The target is the PH domain of human PH domain leucine-rich repeat-containing protein phosphatase 1. The site is a largely nonpolar patch of its strands, together with the neighbouring loops.

Target sequence: RIQLSGMYNVRKGKMQLPVNRWTRRQVILCGTCLIVSSVKDSLTGKMHVLPLIGGKVEEVKKHQHCLAFSSSGPQSQTYYICFDTFTEYLRWLRQVSKVAS

Starting design, a helical minibinder of 82 residues: QSLESLPPRTQRALRAAYRHQRRRELREARRAGGGRANARRRIRRLRLAFRNLVRLAAQMERSGAPPSAEVLRDLLPFRMAQ

Modelled complex:
């Protein structure tokens, strides 16, 4: 079941290229997975899955309304997502914390 | 990524989601009155969304989080609505 979705500014962590930028992407919380589109085109674009079980969600104080989502393990992936409002930020933080616990 | 490379349970769930969404898209095309061209457009969009859903399902399988039939049925129309 889809619990939350929206278009938000996303940055991927641990990229070695200097072009790591915030890009607007669709973000979906579905089941125990965070799903992030690759680019704006949701019909033809790829989606990436970040399993939340065993991972972590951290508040990022450097950026307004920002959460860092990390998968578990030594090859973990991290996505930084900045929400548009404080209300959305809290809603996401609460929902993801329930799923990841 | 091909549908046939996924576990049989996942293949069955994906096919069911596709059949269900196809019926809905054809029903909506009739309701909208745009004729055969509208129906063809809707089915073309569905096929693109389904191809991407197959890829997503494979990622979920590889991540140790195999998708349920309910999740796949929810994701397909959600992708279409974008």
């Amino acid at each position: 079941r889809i619990q939350l979705s929206g278009m938000y500014n996303v940055r991927k962590g641990k990229m070695q290229l200097p072009v790591n930028r915030w890009t607007r992407r669709q973000v979906i919380l579905c089941g125990t997975c965070l799903i992030v589109s690759s680019v704006k085109d949701s019909l033809t674009g790829k989606m990436h899955v970040l399993p939340l079980i065993g991972g972590k969600v951290e508040e990022v104080k450097k950026h307004q309304h920002c959460l860092a989502f990390s998968s578990s393990g030594p090859q973990s992936q991290t996505y930084y997502i900045c929400f548009d409002t404080f209300t959305e930020y809290l809603r996401w933080l609460r929902q993801v914390s329930k799923v990841a616990s | 990524q091909s549908l046939e490379s996924l576990p049989p349970r996942t293949q069955r769930a994906l096919r069911a989601a596709y059949r269900h969404q196809r019926r809905r898209e054809l029903r909506e095309a009739r309701r909208a009155g745009g004729g055969r061209a509208n129906a063809r457009r809707r089915i073309r969009r569905l096929r693109l969304a389904f191809r991407n859903l197959v890829r997503l399902a494979a990622q979920m399988e590889r991540s140790g989080a195999p998708p349920s039939a309910e999740v796949l049925r929810d994701l397909l129309p959600f992708r279409m609505a974008q």

All structures and outcomes here are computed predictions, not experimental measurements. Each design is made from the best one so far, called the parent, and compared with it. Replacements are always in the binder.

## Design 1: R45T and Q59I

Q: In binder helix 2, Arg45 rests against target Leu43, and Gln59 hydrogen-bonds to the backbone of target Met47 and Val49. Is R45T with Q59I affinity-enhancing, affinity-reducing or affinity-neutral?

A: Affinity-reducing, by prediction, so the parent stays. No reliable bound structure emerges. Isoleucine cannot make glutamine's side-chain hydrogen bonds, and both new residues are β-branched, which helices tend to disfavor, so either could be responsible.

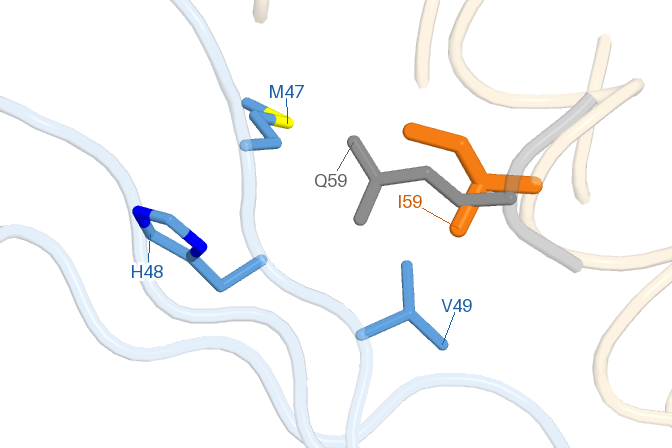
Q59I near target Met47, His48 and Val49, with the old side chain gray, the new one orange and target residues blue. In every panel, a dashed line is a polar contact in that particular model; the text goes by what most predictions agree on, which may be fewer bonds.

## Design 2: Q59A and D74A

Q: Binder Gln59 bonds to a target strand, while binder Asp74, in helix 3, only grazes target Arg1 and Ile2. Do Q59A and D74A strengthen the binder's hold?

A: No, predicted binding gets weaker, and the binder's placement is uncertain. Losing polar groups may be the cost, but the two replacements cannot be judged separately.

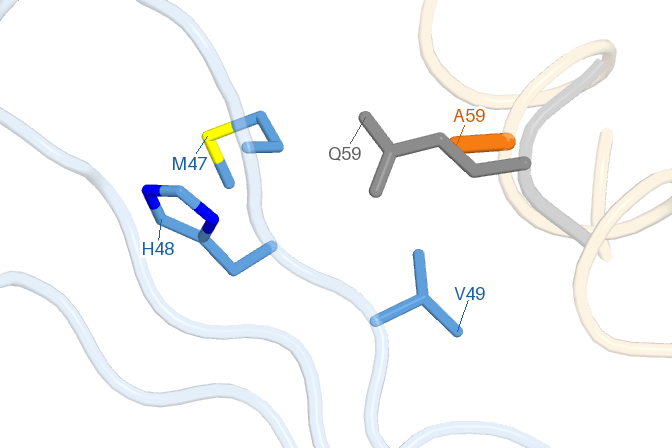
Q59A beside target Met47, His48 and Val49.

## Design 3: S63L

Q: Ser63, in binder helix 2, touches target Pro51. If S63L is the only difference from the parent, does binding remain the same?

A: No, it is predicted to increase, and this design becomes the parent. Leucine reaches target Val49 as well as Pro51, probably covering these nonpolar side chains better than a small, polar serine can.

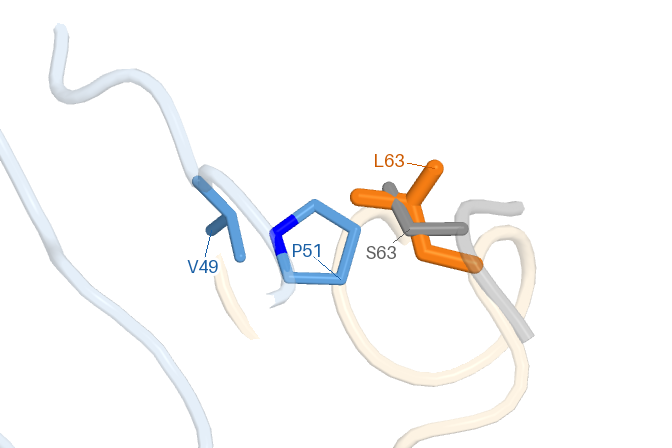
S63L with target Val49 and Pro51.

## Design 4: R22M and N52Q

Q: Arg22, in binder helix 1, has no lasting target contact, while Asn52, in helix 2, hydrogen-bonds to the backbone of target Leu43. What happens to binding with R22M and N52Q?

A: Predicted binding stays put, and neither is kept. Binder Met22 also makes no lasting contact. Binder Gln52 gives up the hydrogen bond and lies against target Thr44 and Gly45.

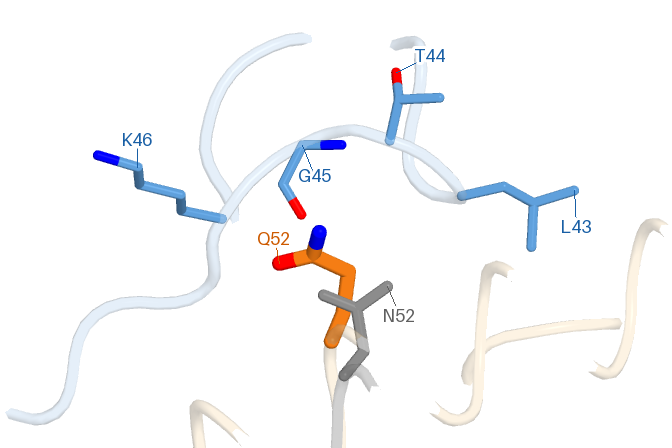
N52Q by target Leu43, Thr44, Gly45 and Lys46.

## Design 5: N52Q

Q: How is N52Q categorised alone, given binder Asn52's bond to target Leu43?

A: As affinity-neutral in the model, leaving the parent unchanged. Glutamine again settles against target Thr44 and Gly45, and this packing may roughly repay the lost bond.

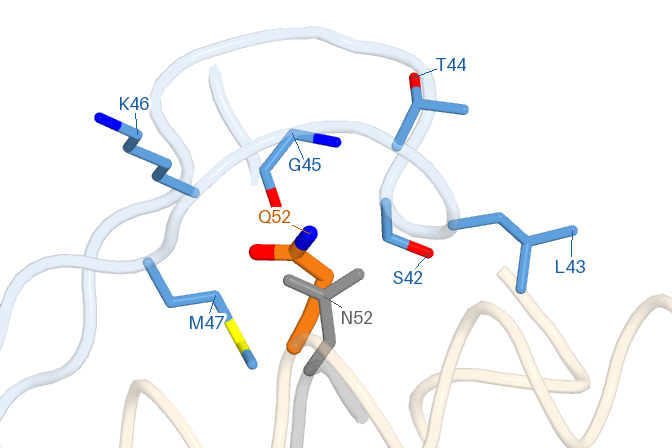
N52Q alongside the target stretch from Ser42 to Met47.

## Design 6: Y18F

Q: Tyr18, in binder helix 1, does not steadily touch the target. Does Y18F strengthen the hold?

A: No, computed binding stays roughly where it was. Phenylalanine makes no steady contact either, so the missing hydroxyl seems unimportant to the interface.

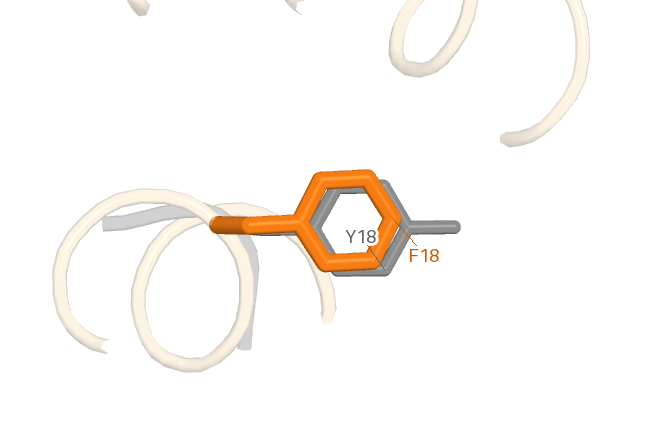
Y18F, with no target residue near enough to draw.

## Design 7: Q82K

Q: Gln82, in the binder's terminal loop, leans on target Gln26. With Q82K as the only difference, does binding remain the same?

A: Yes, it is expected to remain the same. Lysine leaves target Gln26 and just brushes target Asp41, suggesting that the original contact contributes little.

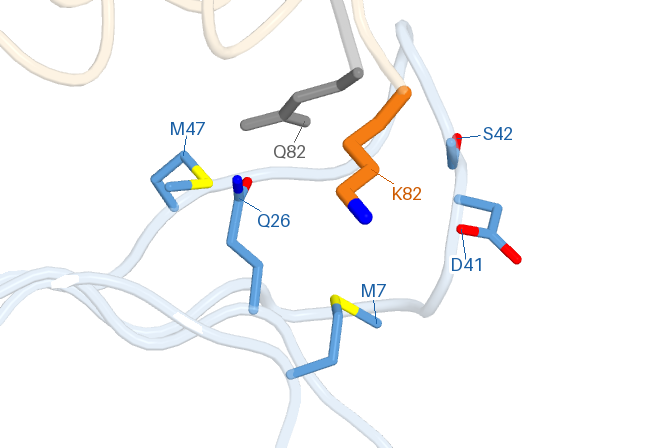
Q82K with target residues including Gln26 and Asp41.

## Design 8: L56P

Q: Leu56, in binder helix 2, nestles against target Ile35, Met47 and Val49. What happens to binding with L56P?

A: Predicted binding decreases sharply, and no dependable complex is found. Proline lacks leucine's reach and the backbone NH that a helix uses, so it probably damages both packing and helix.

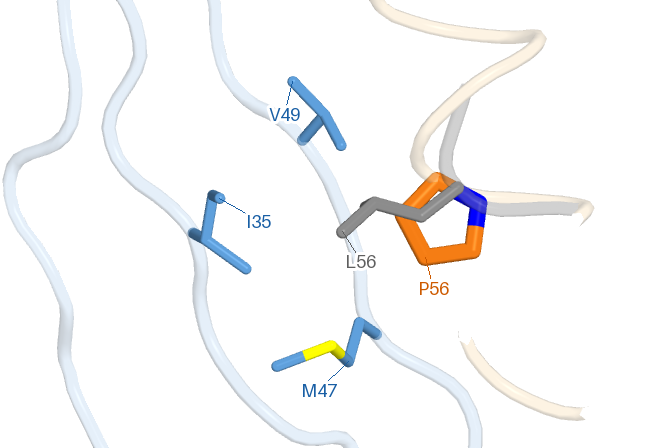
L56P with target Ile35, Met47 and Val49.

## Design 9: L56R

Q: L56R replaces the same binder leucine, which faces target Ile35, Met47 and Val49. Does it enhance affinity, reduce it or leave it alone?

A: It greatly reduces modelled affinity, again without a trustworthy placement. Arginine suits helices, so the likelier problem is forcing a long, charged side chain onto a hydrophobic patch.

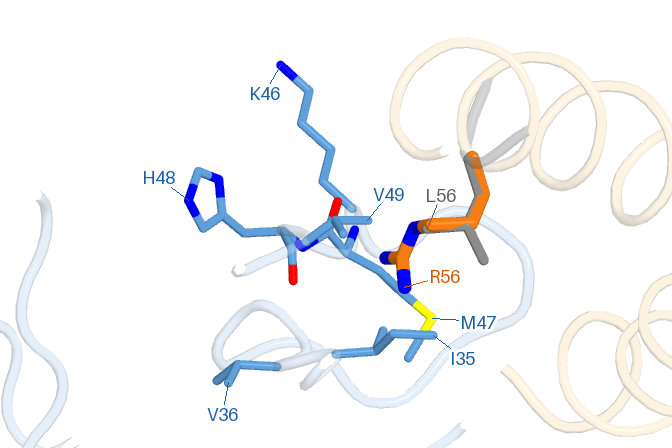
L56R laid onto the parent's pose, with target residues including Ile35, Met47 and Val49.

## Design 10: R79V and Q82Y

Q: Arg79, in binder helix 3, bonds to the backbone of target Gly45 and touches target Met47, while binder Gln82 meets target Gln26. Do R79V and Q82Y strengthen the hold?

A: No, predicted binding is about the same, and neither is kept. Valine retains the Met47 contact and bonds through its own backbone to target Ser42, and tyrosine touches target Met7 and Gln26. Binder Asn52 also gains a bond to the Ser42 backbone. These gains may merely offset what is lost.

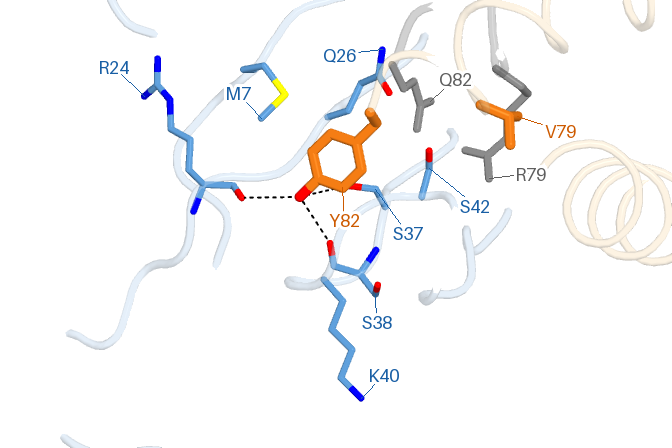
Q82Y and R79V with target residues including Met7, Gln26 and Ser42.

## Design 11: N52Q and V71D

Q: Binder Asn52 bonds to the backbone of target Leu43, and Val71, in binder helix 3, sits against target Cys30. If N52Q and V71D are the only differences, does binding remain the same?

A: No, it is predicted to increase greatly, making this the new parent. Binder Asp71 keeps the Cys30 contact and hydrogen-bonds to the backbone of target Arg1. Binder Gln52 bonds to the backbone of target Thr44, a residue that binder Leu48 now touches.

Because N52Q alone is neutral in the same parent, the gain appears to need V71D, by itself or in concert with it. A carboxylate plausibly suits this positively charged end of the target chain, accepting a bond that valine's side chain cannot.

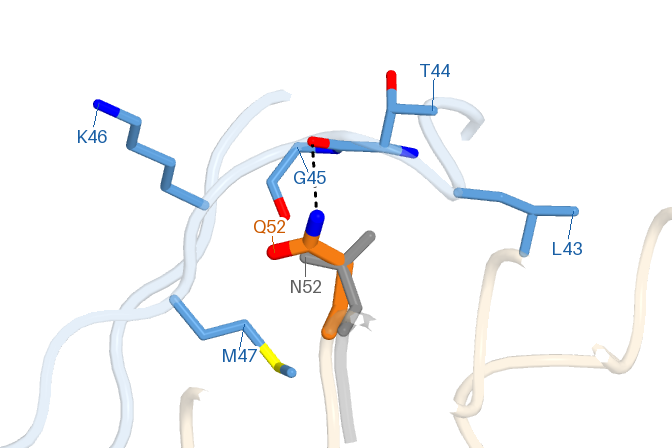
N52Q with the target stretch from Leu43 to Met47.

## Design 12: A32S

Q: Ala32, in binder helix 1, lacks a stable target contact. What does A32S do to binding?

A: Computed binding stays put. Serine finds no stable partner on the target either, which probably explains the indifference.

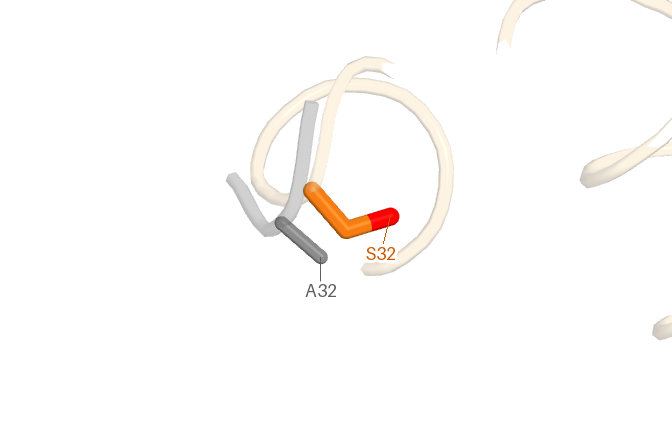
A32S, with no target residue within drawing range.

## Design 13: Y18F

Q: Binder Tyr18 has no steady target contact in this parent either. Which category does Y18F fall into now?

A: It is predicted to be affinity-neutral. The ring still appears to play no part in the interface.

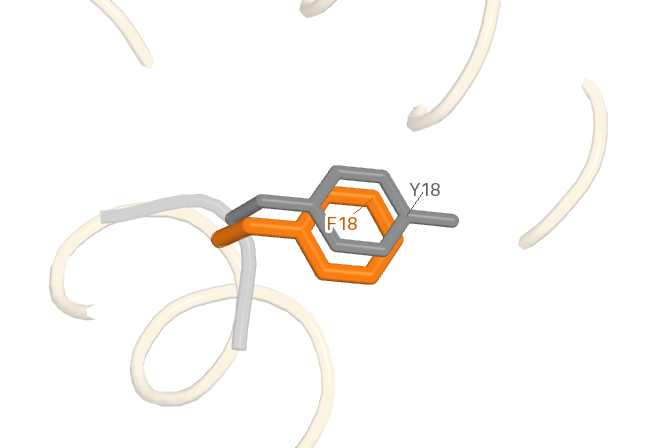
Y18F, too far from the target for any of its residues to appear.

## Design 14: Q52F

Q: Binder Gln52 touches target Thr44 and bonds to its backbone. Does Q52F strengthen the hold?

A: No, modelled binding gets weaker, so glutamine stays. Phenylalanine lies against target Met47, while binder Arg79 loses its contact there and binder Leu48 loses target Thr44. A bulky, nonpolar ring probably fits this loop less well than an amide and disturbs its neighbours.

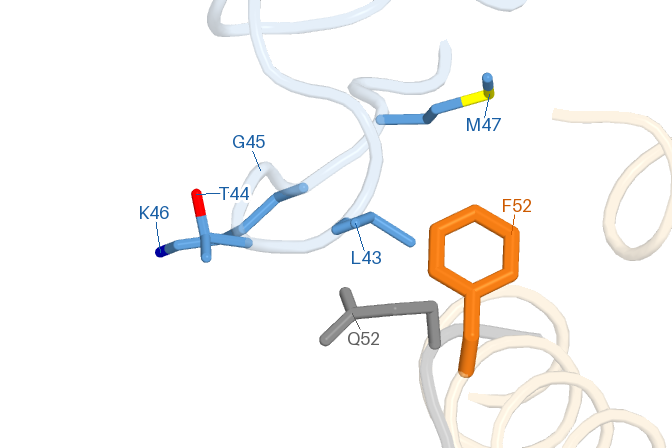
Q52F with target residues including Thr44 and Met47.

## Design 15: A37R

Q: Ala37, in binder helix 2, makes no consistent target contact. With only A37R changed, does binding remain the same?

A: Yes, according to the prediction. Arginine makes no consistent contact either. Elsewhere, binder Gln82 gains a hydrogen bond to target Gln26 and binder Leu48 leaves target Thr44, with no evident net effect.

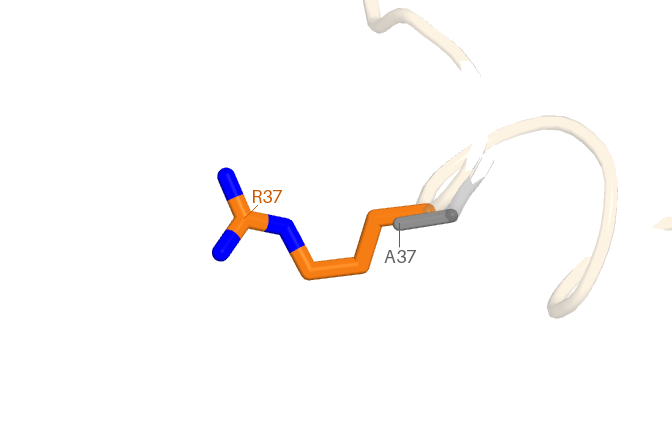
A37R, with no target residue close enough to show.

## Design 16: Q59L and R79I

Q: Binder Gln59 bonds to the target backbone at Met47 and Val49, and binder Arg79 does so at Ser42 and Gly45. What happens with Q59L and R79I?

A: Predicted binding holds steady, and the parent stays. Leucine touches target Val49, while isoleucine touches target Ser42 and Met47 and bonds to Ser42 through its own backbone. Binder Gln52 switches its bonding from target Thr44 to Ser42 and Gly45, and binder Leu56 loses target Val49. The Gln59 bonds thus seem dispensable here, perhaps because new contacts compensate.

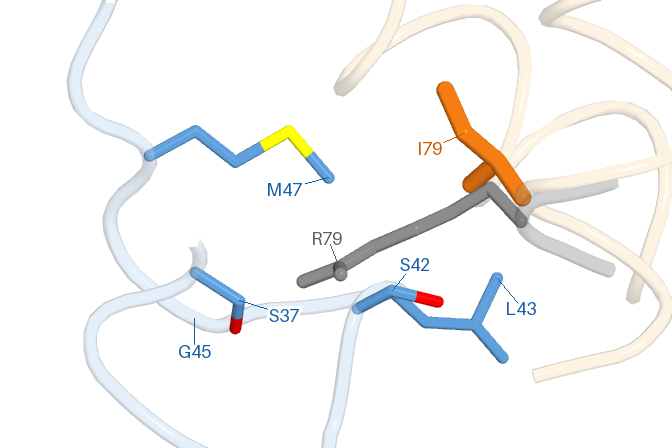
R79I with target residues including Ser42, Gly45 and Met47.

## Design 17: P77A and R79L

Q: In binder helix 3, Pro77 has no lasting target contact, while Arg79 bonds to target Ser42 and Gly45 and touches target Met47. How is P77A with R79L categorised?

A: As affinity-enhancing, by prediction, and both are kept. Alanine makes no lasting contact, and leucine only skims target Ser42, Leu43 and Met47. Binder Gln52 moves from target Thr44 to bond with the backbone of Ser42 and Gly45, while binder Arg45 and Leu48 lose their contacts with that loop.

The contacts do not clearly explain the gain. Removing proline may steady the helix, but neither replacement is tested alone.

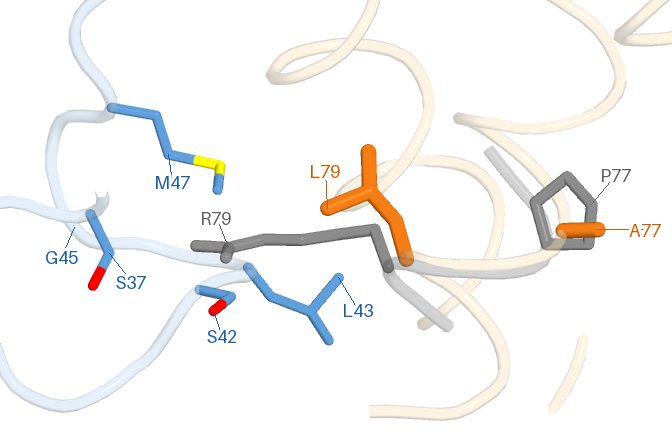
R79L and P77A with target residues including Ser42, Leu43 and Met47.

## The resulting binder

Design 17 is the best overall. It carries N52Q, S63L, V71D, P77A and R79L, has a confidently modelled interface, and is predicted to bind far better than the start.

Final sequence: QSLESLPPRTQRALRAAYRHQRRRELREARRAGGGRANARRRIRRLRLAFRQLVRLAAQMERLGAPPSAEDLRDLLAFLMAQ

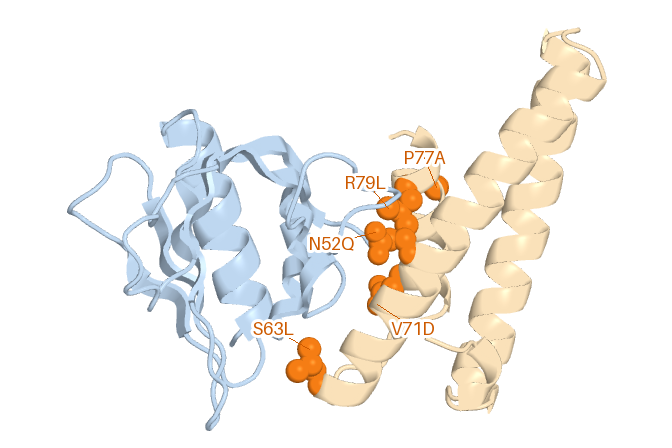
The final complex, with the target pale blue, the binder pale orange and side chains that differ from the start as orange spheres.

## What this target wants

On binder helix 2, the predictions favor nonpolar side chains at Leu56, Met60 and Leu63, covering target Ile35, Met47, Val49 and Pro51. Beside them, the amides of binder Gln52 and Gln59 bond to the target backbone, although leucine is tolerated at 59 alongside R79I.

On binder helix 3, Leu75 and Phe78 cover a patch that includes target Ile2, Ile28, Cys30 and Ile35. Acidic binder residues meet the start of the target chain: Glu70 forms a salt bridge with target Arg1, and Asp71 and Asp74 bond to the backbone of target Arg1 and Ile2. Asp71 has the strongest support, whereas the roles of binder Met60, Glu70, Leu75 and Phe78 rest on modelled contacts alone. Binder Ala77 and Leu79 are favored as a pair.

The predictions argue against proline or arginine at binder position 56, phenylalanine at 52, and the pairs R45T with Q59I and Q59A with D74A. The replacements tried at binder positions 18, 22, 32, 37 and 82 bring no predicted benefit.